# A Three-Helix Minibinder on an AbiEii/AbiGii Toxin-Family Nucleotidyltransferase

The target is a nucleotidyl transferase AbiEii/AbiGii toxin family protein.

Target sequence: MWDESKHPRTGDGRFDVAKNPAPESPLAGEGPVSVEDQMLDVEFQFGVGPEQVKRDHLISHALAAIANSGTEDVVFFGGTALSRTLLTDLRLSEDIDLIALGDRGEISDRIEQSLDRALRRPFGRVTFTPRLRDARHPEPSVMTAGGIRVQIQLLSAEGYPPWPTEVVDIEQRYADAPPARMRVLTPEGFVASKLSAWVDREAPRDLYDLWALTQRGNITPEAAALFGKYGPFTSTRGISFVRVPTDAEWDAALDHQCIVGVRPREAAEMVQAALNDLG

Starting binder sequence: SSEAQKEYEEQSKLFEALFDAMEKFVDKTVSSVGSLSDDEKEKNYEIVLEMVKILRLLLSDLSDSIDSDEIDSFLERMKKKHKEIRKAIDQ

Every structure, contact and binding effect described here is computed; none has been measured.

## 1. Asparagine in place of Lys79

The first mutant puts asparagine in place of Lys79, on the binder's third helix; binding to the target holds about steady, per the model. The starting design remains the current lead.

In the lead, Lys79 forms a salt bridge with the target's Asp41 and rests against its Pro23 and Phe44. Asn79 is shorter and uncharged, yet it still hydrogen-bonds to Asp41 and touches Phe44. The binder shifts a little, and its Lys83 gains a salt bridge with the target's Asp37. The polar link to Asp41 that survives, together with this new bridge, may offset the lost charge.

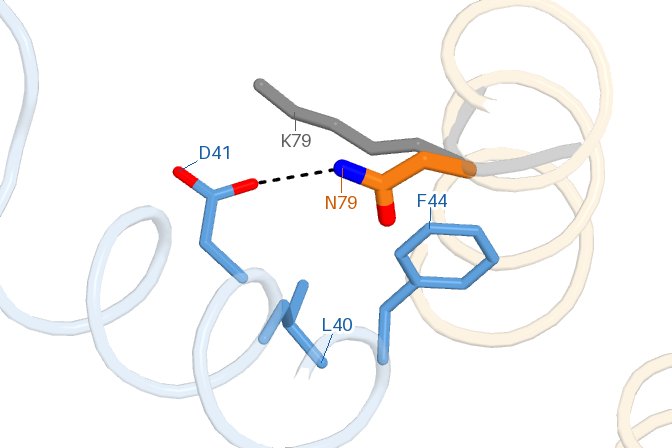
Asparagine (orange) in place of the binder's Lys79 (gray), near the target's Leu40, Asp41 and Phe44 (blue). Only one of the repeated predictions is pictured each time, with dashes for its possible hydrogen bonds; the text counts only contacts that most of the models share.

## 2. Glutamate in place of Asp61, isoleucine in place of Lys79

Glutamate in place of Asp61 and isoleucine in place of Lys79, when placed together in the current lead, shift predicted binding strongly in the unfavorable direction. Neither is carried forward.

Asp61, on the second helix, comes only marginally near the target's Arg14, and glutamate keeps its negative charge. Lys79 has more to lose: isoleucine cannot form the salt bridge with the target's Asp41. That loss probably contributes, but the two changes are not separated, and the model settles on no reliable placement for this mutant, so its new contacts cannot be read.

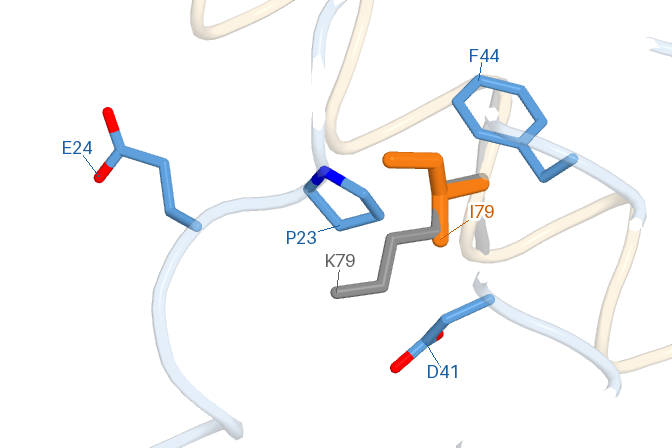
Isoleucine in place of the binder's Lys79, near the target's Pro23, Glu24, Asp41 and Phe44.

## 3. Tryptophan in place of Lys79

With tryptophan in place of Lys79, the target is predicted to be bound far worse than by the current lead, which stays as it was.

The new side chain is not short of contacts. Trp79 lies against the target's Glu43, Phe44, Gly47 and Val48, and hydrogen-bonds to Glu43 and to the backbone of Val48. What disappears is the salt bridge with Asp41, and the whole binder takes up a different pose. A plausible reading is that so large an aromatic group cannot fit where lysine sat without displacing the rest of the interface.

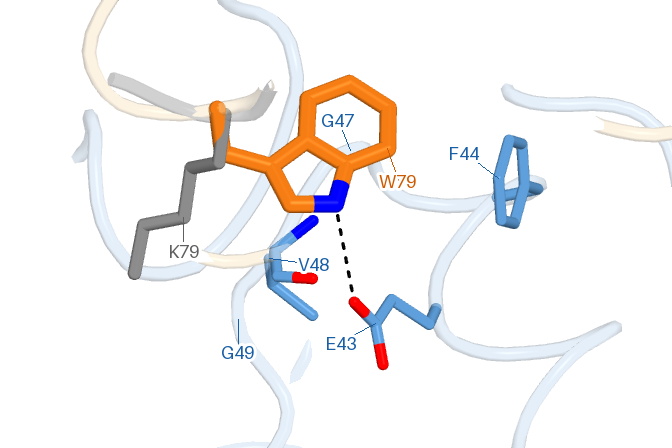
Tryptophan in place of the binder's Lys79, near the target's Glu43, Phe44, Gly47, Val48 and Gly49.

## 4. Leucine in place of Tyr45

In the mutant with leucine in place of Tyr45, the predicted bond with the target is stronger than in the current lead. This mutant becomes the new lead.

Tyr45, on the second helix, hydrogen-bonds to the target's Glu43. Leu45 makes no lasting contact of its own, but the pose shifts and the third helix takes over: His82 hydrogen-bonds to Glu43, while Arg86 forms a salt bridge with it and touches Pro50. The gain may come from giving the negative Glu43 a positively charged partner in place of a neutral one.

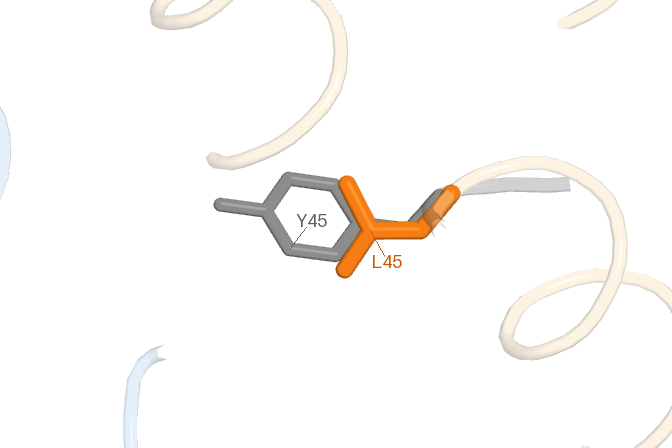
Leucine in place of the binder's Tyr45, with no target residue close enough to be drawn.

## 5. Valine in place of Leu55 and of Ile66

The next mutant has valine in place of both Leu55, on the second helix, and Ile66, in the loop that follows; binding to the target drops sharply, per the model. The current lead is kept.

Leu55 has no steady contact with the target, and Ile66 only grazes its Trp2. The visible damage lies elsewhere. Arg56 loses its packing on the target's Phe44 and its hydrogen bond to the backbone of Gln45, and Met78 also comes away from Phe44. Lys79 and His82 reach Leu40 instead. Both changes trim a nonpolar side chain, which may unsettle the binder itself, but the contacts do not prove it.

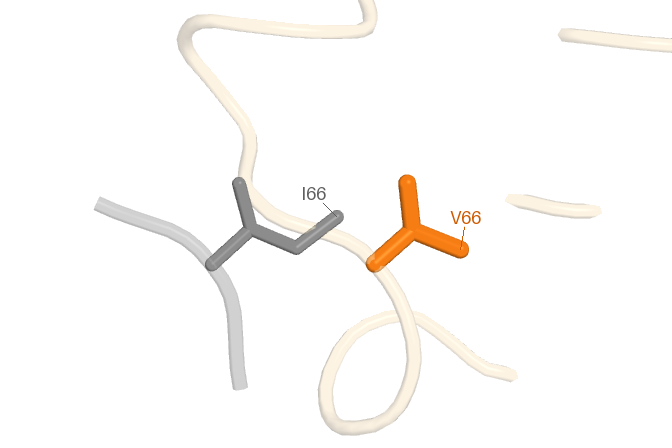
Valine in place of the binder's Ile66, with no target residue close enough to be drawn.

## 6. Isoleucine in place of Asp69, glycine in place of Arg86

Isoleucine in place of Asp69 and glycine in place of Arg86, introduced together on the third helix, shift predicted binding to the target very unfavorably. The lead does not change.

Asp69 has no steady contact with the target. Arg86 does: it forms a salt bridge with Glu43 and lies against Leu40 and Pro50. Glycine has no side chain with which to replace any of this, a likely part of the loss, though the share due to Ile69 is unknown. The model gives no trustworthy pose for the mutant.

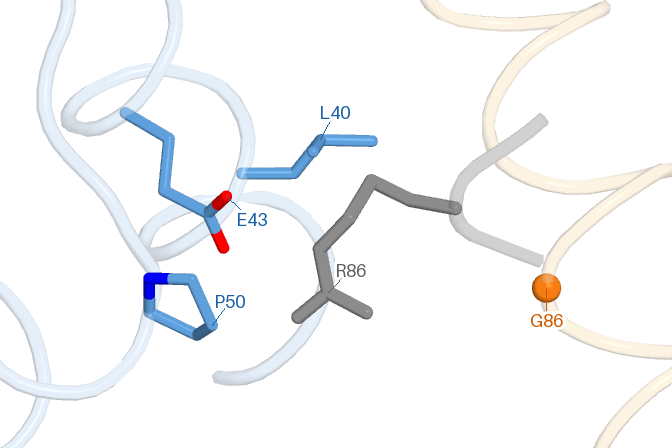
Glycine in place of the binder's Arg86, near the target's Leu40, Glu43 and Pro50.

## 7. Valine in place of Glu70 and of Asp72

Following the change to valine at both Glu70 and Asp72, near the start of the third helix, the target is predicted to be bound far worse than by the current lead. Neither valine is kept.

Neither original residue steadily touches the target in the lead, so no lost contact accounts for the result. The mutant has no dependable modelled pose either. All that can be said is that two negative side chains have become nonpolar, and that the contacts leave the effect unexplained.

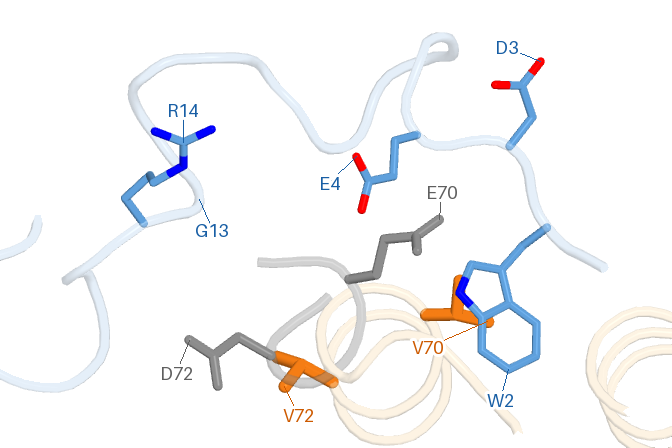
Valine in place of the binder's Glu70 and Asp72, near the target's Trp2, Asp3, Glu4, Gly13 and Arg14.

## 8. Serine in place of Glu70, arginine in place of Lys83

In the mutant with serine in place of Glu70 and arginine in place of Lys83, the predicted bond with the target is far weaker than in the current lead, which stands.

Position 70 makes no steady contact before or after. Lys83, further along the third helix, bridges the target's Asp37 and Asp41 and packs on Leu40. Arg83 keeps only Asp37. Elsewhere, Arg56 and Met78 lose their packing on Phe44, and Arg56 its hydrogen bond to the backbone of Gln45. Arginine has the same charge as lysine but a bulkier end, which may suit this spot less well; the serine could also play a part.

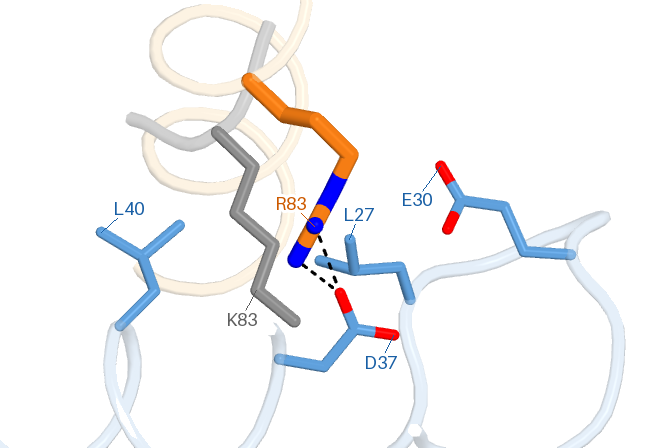
Arginine in place of the binder's Lys83, near the target's Leu27, Glu30, Asp37 and Leu40.

## 9. Tyrosine in place of Arg56, histidine in place of Asp67

This mutant carries tyrosine in place of Arg56, on the second helix, and histidine in place of Asp67, in the loop; binding to the target falls heavily, per the model. The lead is unchanged.

Asp67 has no steady contact with the target. Arg56 is well engaged, hydrogen-bonding to the backbone of the target's Phe44 and Gln45 and packing on Phe44 and Ile259. Tyrosine lacks arginine's positive charge, which may be part of the problem, but the pair is tested only together and the mutant's pose is too uncertain to show what replaces those contacts.

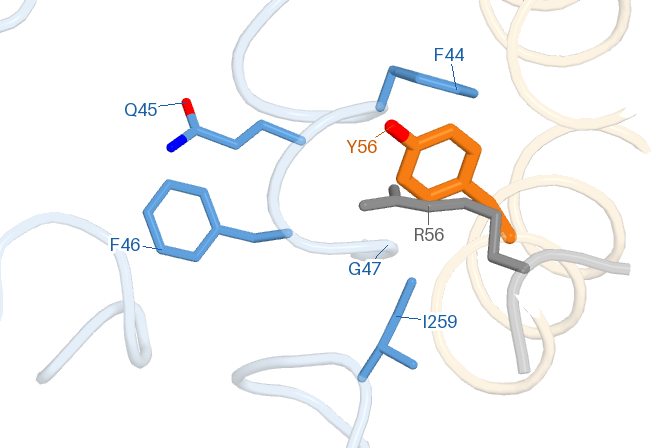
Tyrosine in place of the binder's Arg56, near the target's Phe44, Gln45, Phe46, Gly47 and Ile259.

## 10. Lysine in place of Arg56, alanine in place of Ser60

Lysine in place of Arg56 and alanine in place of Ser60, both on the second helix, shift predicted binding favorably when placed in the current lead. The mutant becomes the new lead.

Lys56 reproduces arginine's contacts: hydrogen bonds to the backbone of Phe44 and Gln45, and packing on Phe44 and Ile259. Ala60 comes just within reach of the target's Phe15 and Val17, where serine had no steady contact. A small nonpolar side chain plausibly suits those neighbors better than a polar one, though the two changes are not told apart. The gain comes even though Lys79 loses its salt bridge with Asp41.

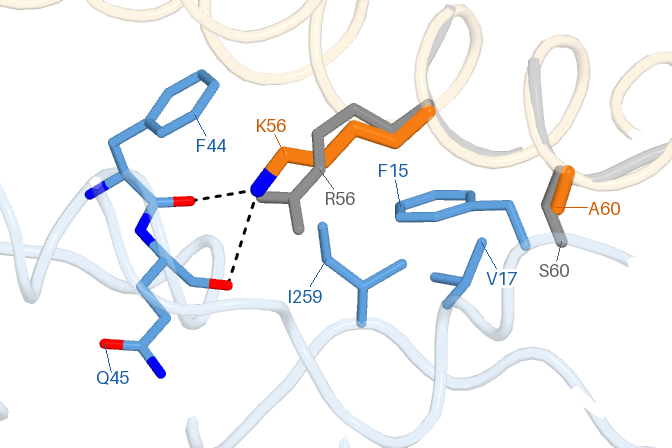
Lysine in place of the binder's Arg56 and alanine in place of its Ser60, near the target's Phe15, Val17, Phe44, Gln45 and Ile259.

## 11. Glutamate in place of Lys56

With glutamate in place of Lys56, the target is predicted to be bound far worse than by the current lead. Lysine stays.

This change stands alone, so the effect belongs to position 56. Glu56 gives up the hydrogen bonds to the backbone of Phe44 and Gln45 and keeps only marginal contact with Phe44, Ile259 and Asn20. New contacts elsewhere, from Lys53 to the backbone of Gly47 and from Leu75 to Pro21, do not make up for it. Reversing the charge is the likely cause, since lysine and arginine both hold this site.

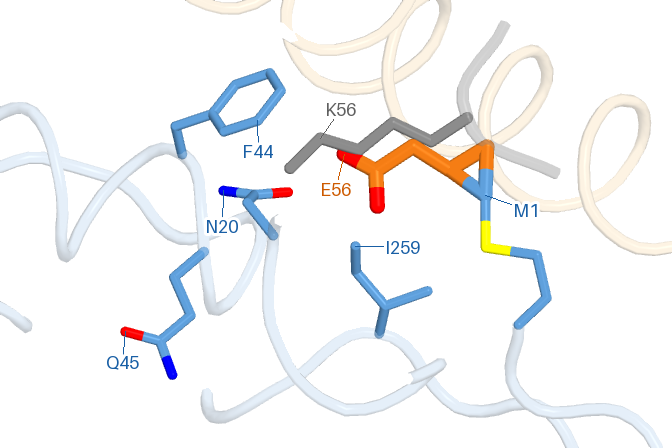
Glutamate in place of the binder's Lys56, near the target's Met1, Asn20, Phe44, Gln45 and Ile259.

## 12. Phenylalanine in place of His82, arginine in place of Lys87

In the mutant with phenylalanine in place of His82 and arginine in place of Lys87, both on the third helix, the predicted bond with the target is stronger than in the current lead. Both changes are carried forward.

Phe82 gives up histidine's hydrogen bond to Glu43 but still packs on Glu43 and Phe44. Arg87 keeps the salt bridge with Asp37 while losing its packing on Leu40. On the second helix, Leu49 now meets Gly47 and Val48, and Lys53 hydrogen-bonds to the backbone of Gly47. A nonpolar aromatic ring facing Phe44 may help, but the contribution of each change is unresolved.

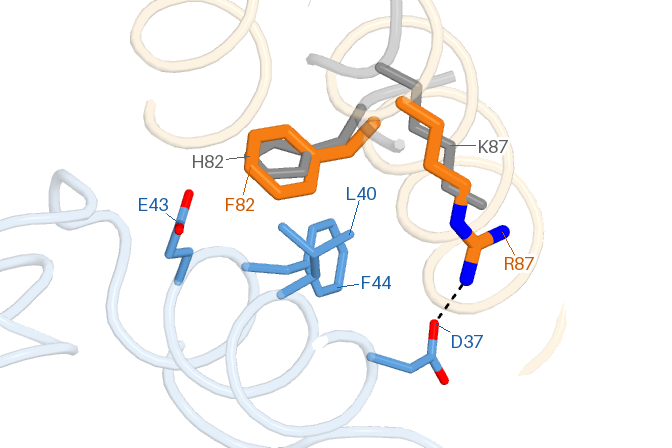
Phenylalanine in place of the binder's His82 and arginine in place of its Lys87, near the target's Asp37, Leu40, Glu43 and Phe44.

## 13. Aspartate in place of Met78, leucine in place of Lys79

Aspartate in place of Met78 and leucine in place of Lys79 are tried together; binding to the target drops, per the model. The lead remains as it was.

Asp78 still sits against the target's Phe44, as methionine did, and Leu79 touches Pro21 as well as Phe44. Lys80 even gains contact with Leu27. The contacts are therefore largely kept, but their character changes: a charged side chain against an aromatic ring is probably a poorer match than methionine. How much Leu79 adds to the loss cannot be said.

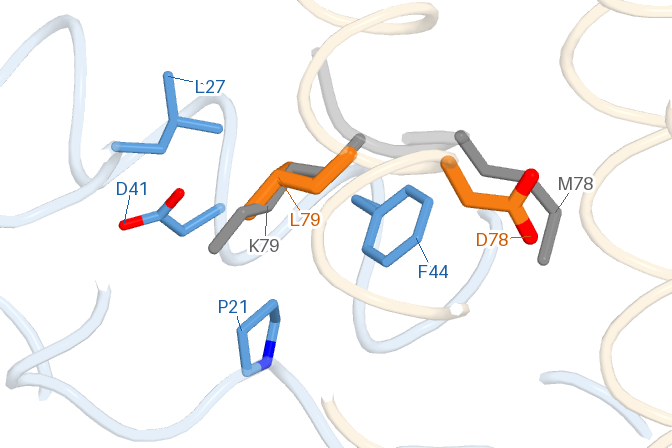
Aspartate in place of the binder's Met78 and leucine in place of its Lys79, near the target's Pro21, Leu27, Asp41 and Phe44.

## 14. Glutamine in place of Glu7, leucine in place of Ile71

Glutamine in place of Glu7, on the first helix, and leucine in place of Ile71, on the third, leave predicted binding about where it was. The lead is not replaced.

Position 7 has no steady contact with the target in either form. Ile71 lies at the edge of the target's Phe15, and Leu71 loses even that. Meanwhile Lys79 regains its salt bridge with Asp41. Leucine and isoleucine are alike in size and polarity, which fits so small an effect.

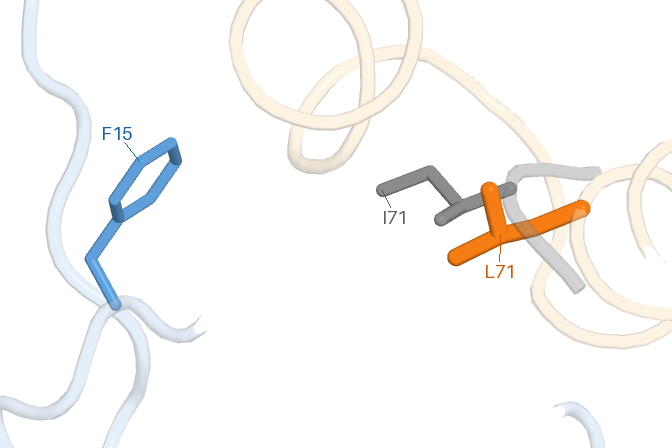
Leucine in place of the binder's Ile71, near the target's Phe15.

## 15. Serine in place of Glu50, phenylalanine in place of Ile85

Following serine in place of Glu50, on the second helix, and phenylalanine in place of Ile85, on the third, the target is predicted to be bound better than by the current lead. This mutant takes its place.

Neither position steadily touches the target, before or after. The differences appear around them: Leu45 now packs on Pro50, Lys79 recovers its salt bridge with Asp41, and Lys53 moves its hydrogen bond from the backbone of Gly47 to that of Asp255. Any benefit is presumably indirect, and the contacts do not show which change brings it.

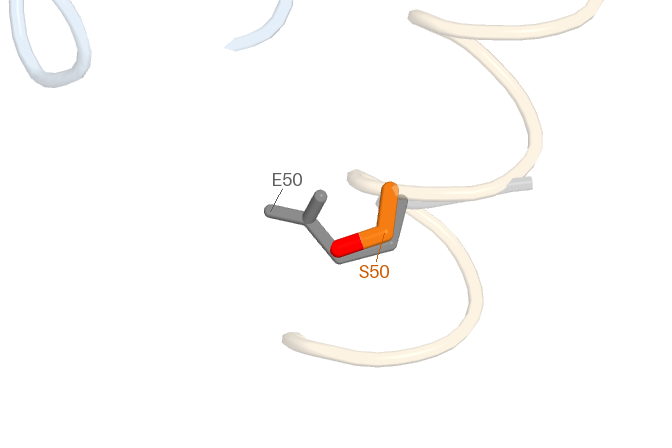
Serine in place of the binder's Glu50, with no target residue close enough to be drawn.

## The final design

The last mutant is the best overall, and its predicted binding is far better than that of the starting design. It carries Leu45, Ser50, Lys56, Ala60, Phe82, Phe85 and Arg87.

Final binder sequence: SSEAQKEYEEQSKLFEALFDAMEKFVDKTVSSVGSLSDDEKEKNLEIVLSMVKILKLLLADLSDSIDSDEIDSFLERMKKKFKEFRRAIDQ

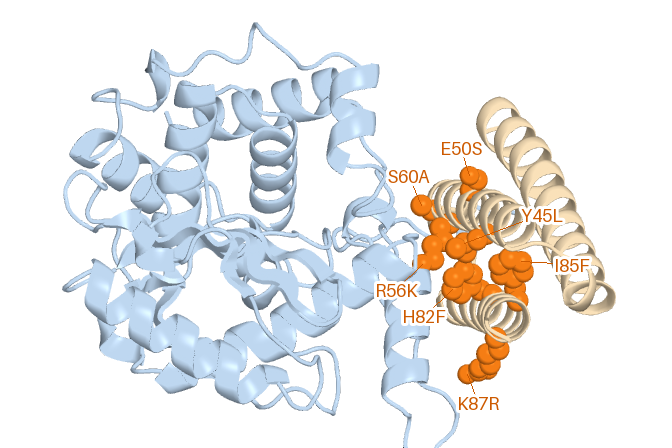
The whole final complex, with the target in pale blue, the binder in pale orange, and the side chains that differ from the start as orange spheres.

## What this target wants from a binder

The predictions favor a binder whose second and third helices share the work around the target's Phe44.

On the second helix, position 56 calls for a long, positively charged side chain. Lysine and arginine both hold the backbone of Phe44 and Gln45, while glutamate alone is enough to undo the design; tyrosine also fails, though alongside another change. Nearby, nonpolar residues serve well: leucine at 45 and 49, valine at 52, leucine at 57, and probably alanine at 60, facing Phe15.

On the third helix, positive charges answer the target's acidic residues: Lys83 meets Asp37 and Asp41, Arg86 meets Glu43, and Arg87 meets Asp37. Lysine looks the safer choice at 83, and a side chain at 86 seems necessary, though both points rest on paired changes. Between these charges, methionine at 78 and phenylalanine at 82 cover Phe44.

Position 79 favors lysine, and asparagine does about as well. Tryptophan is to be avoided there, despite its many contacts; isoleucine and leucine also appear in weaker mutants, but never alone. The Asp41 salt bridge is not decisive by itself, since one improved design lacks it.

Finally, residues that never touch the target still deserve care. Changes at 55 and 66, or at 70 and 72, accompany heavy predicted losses, while those at 50 and 85 accompany a gain. Contacts alone do not reveal why, so such positions are best tested one at a time.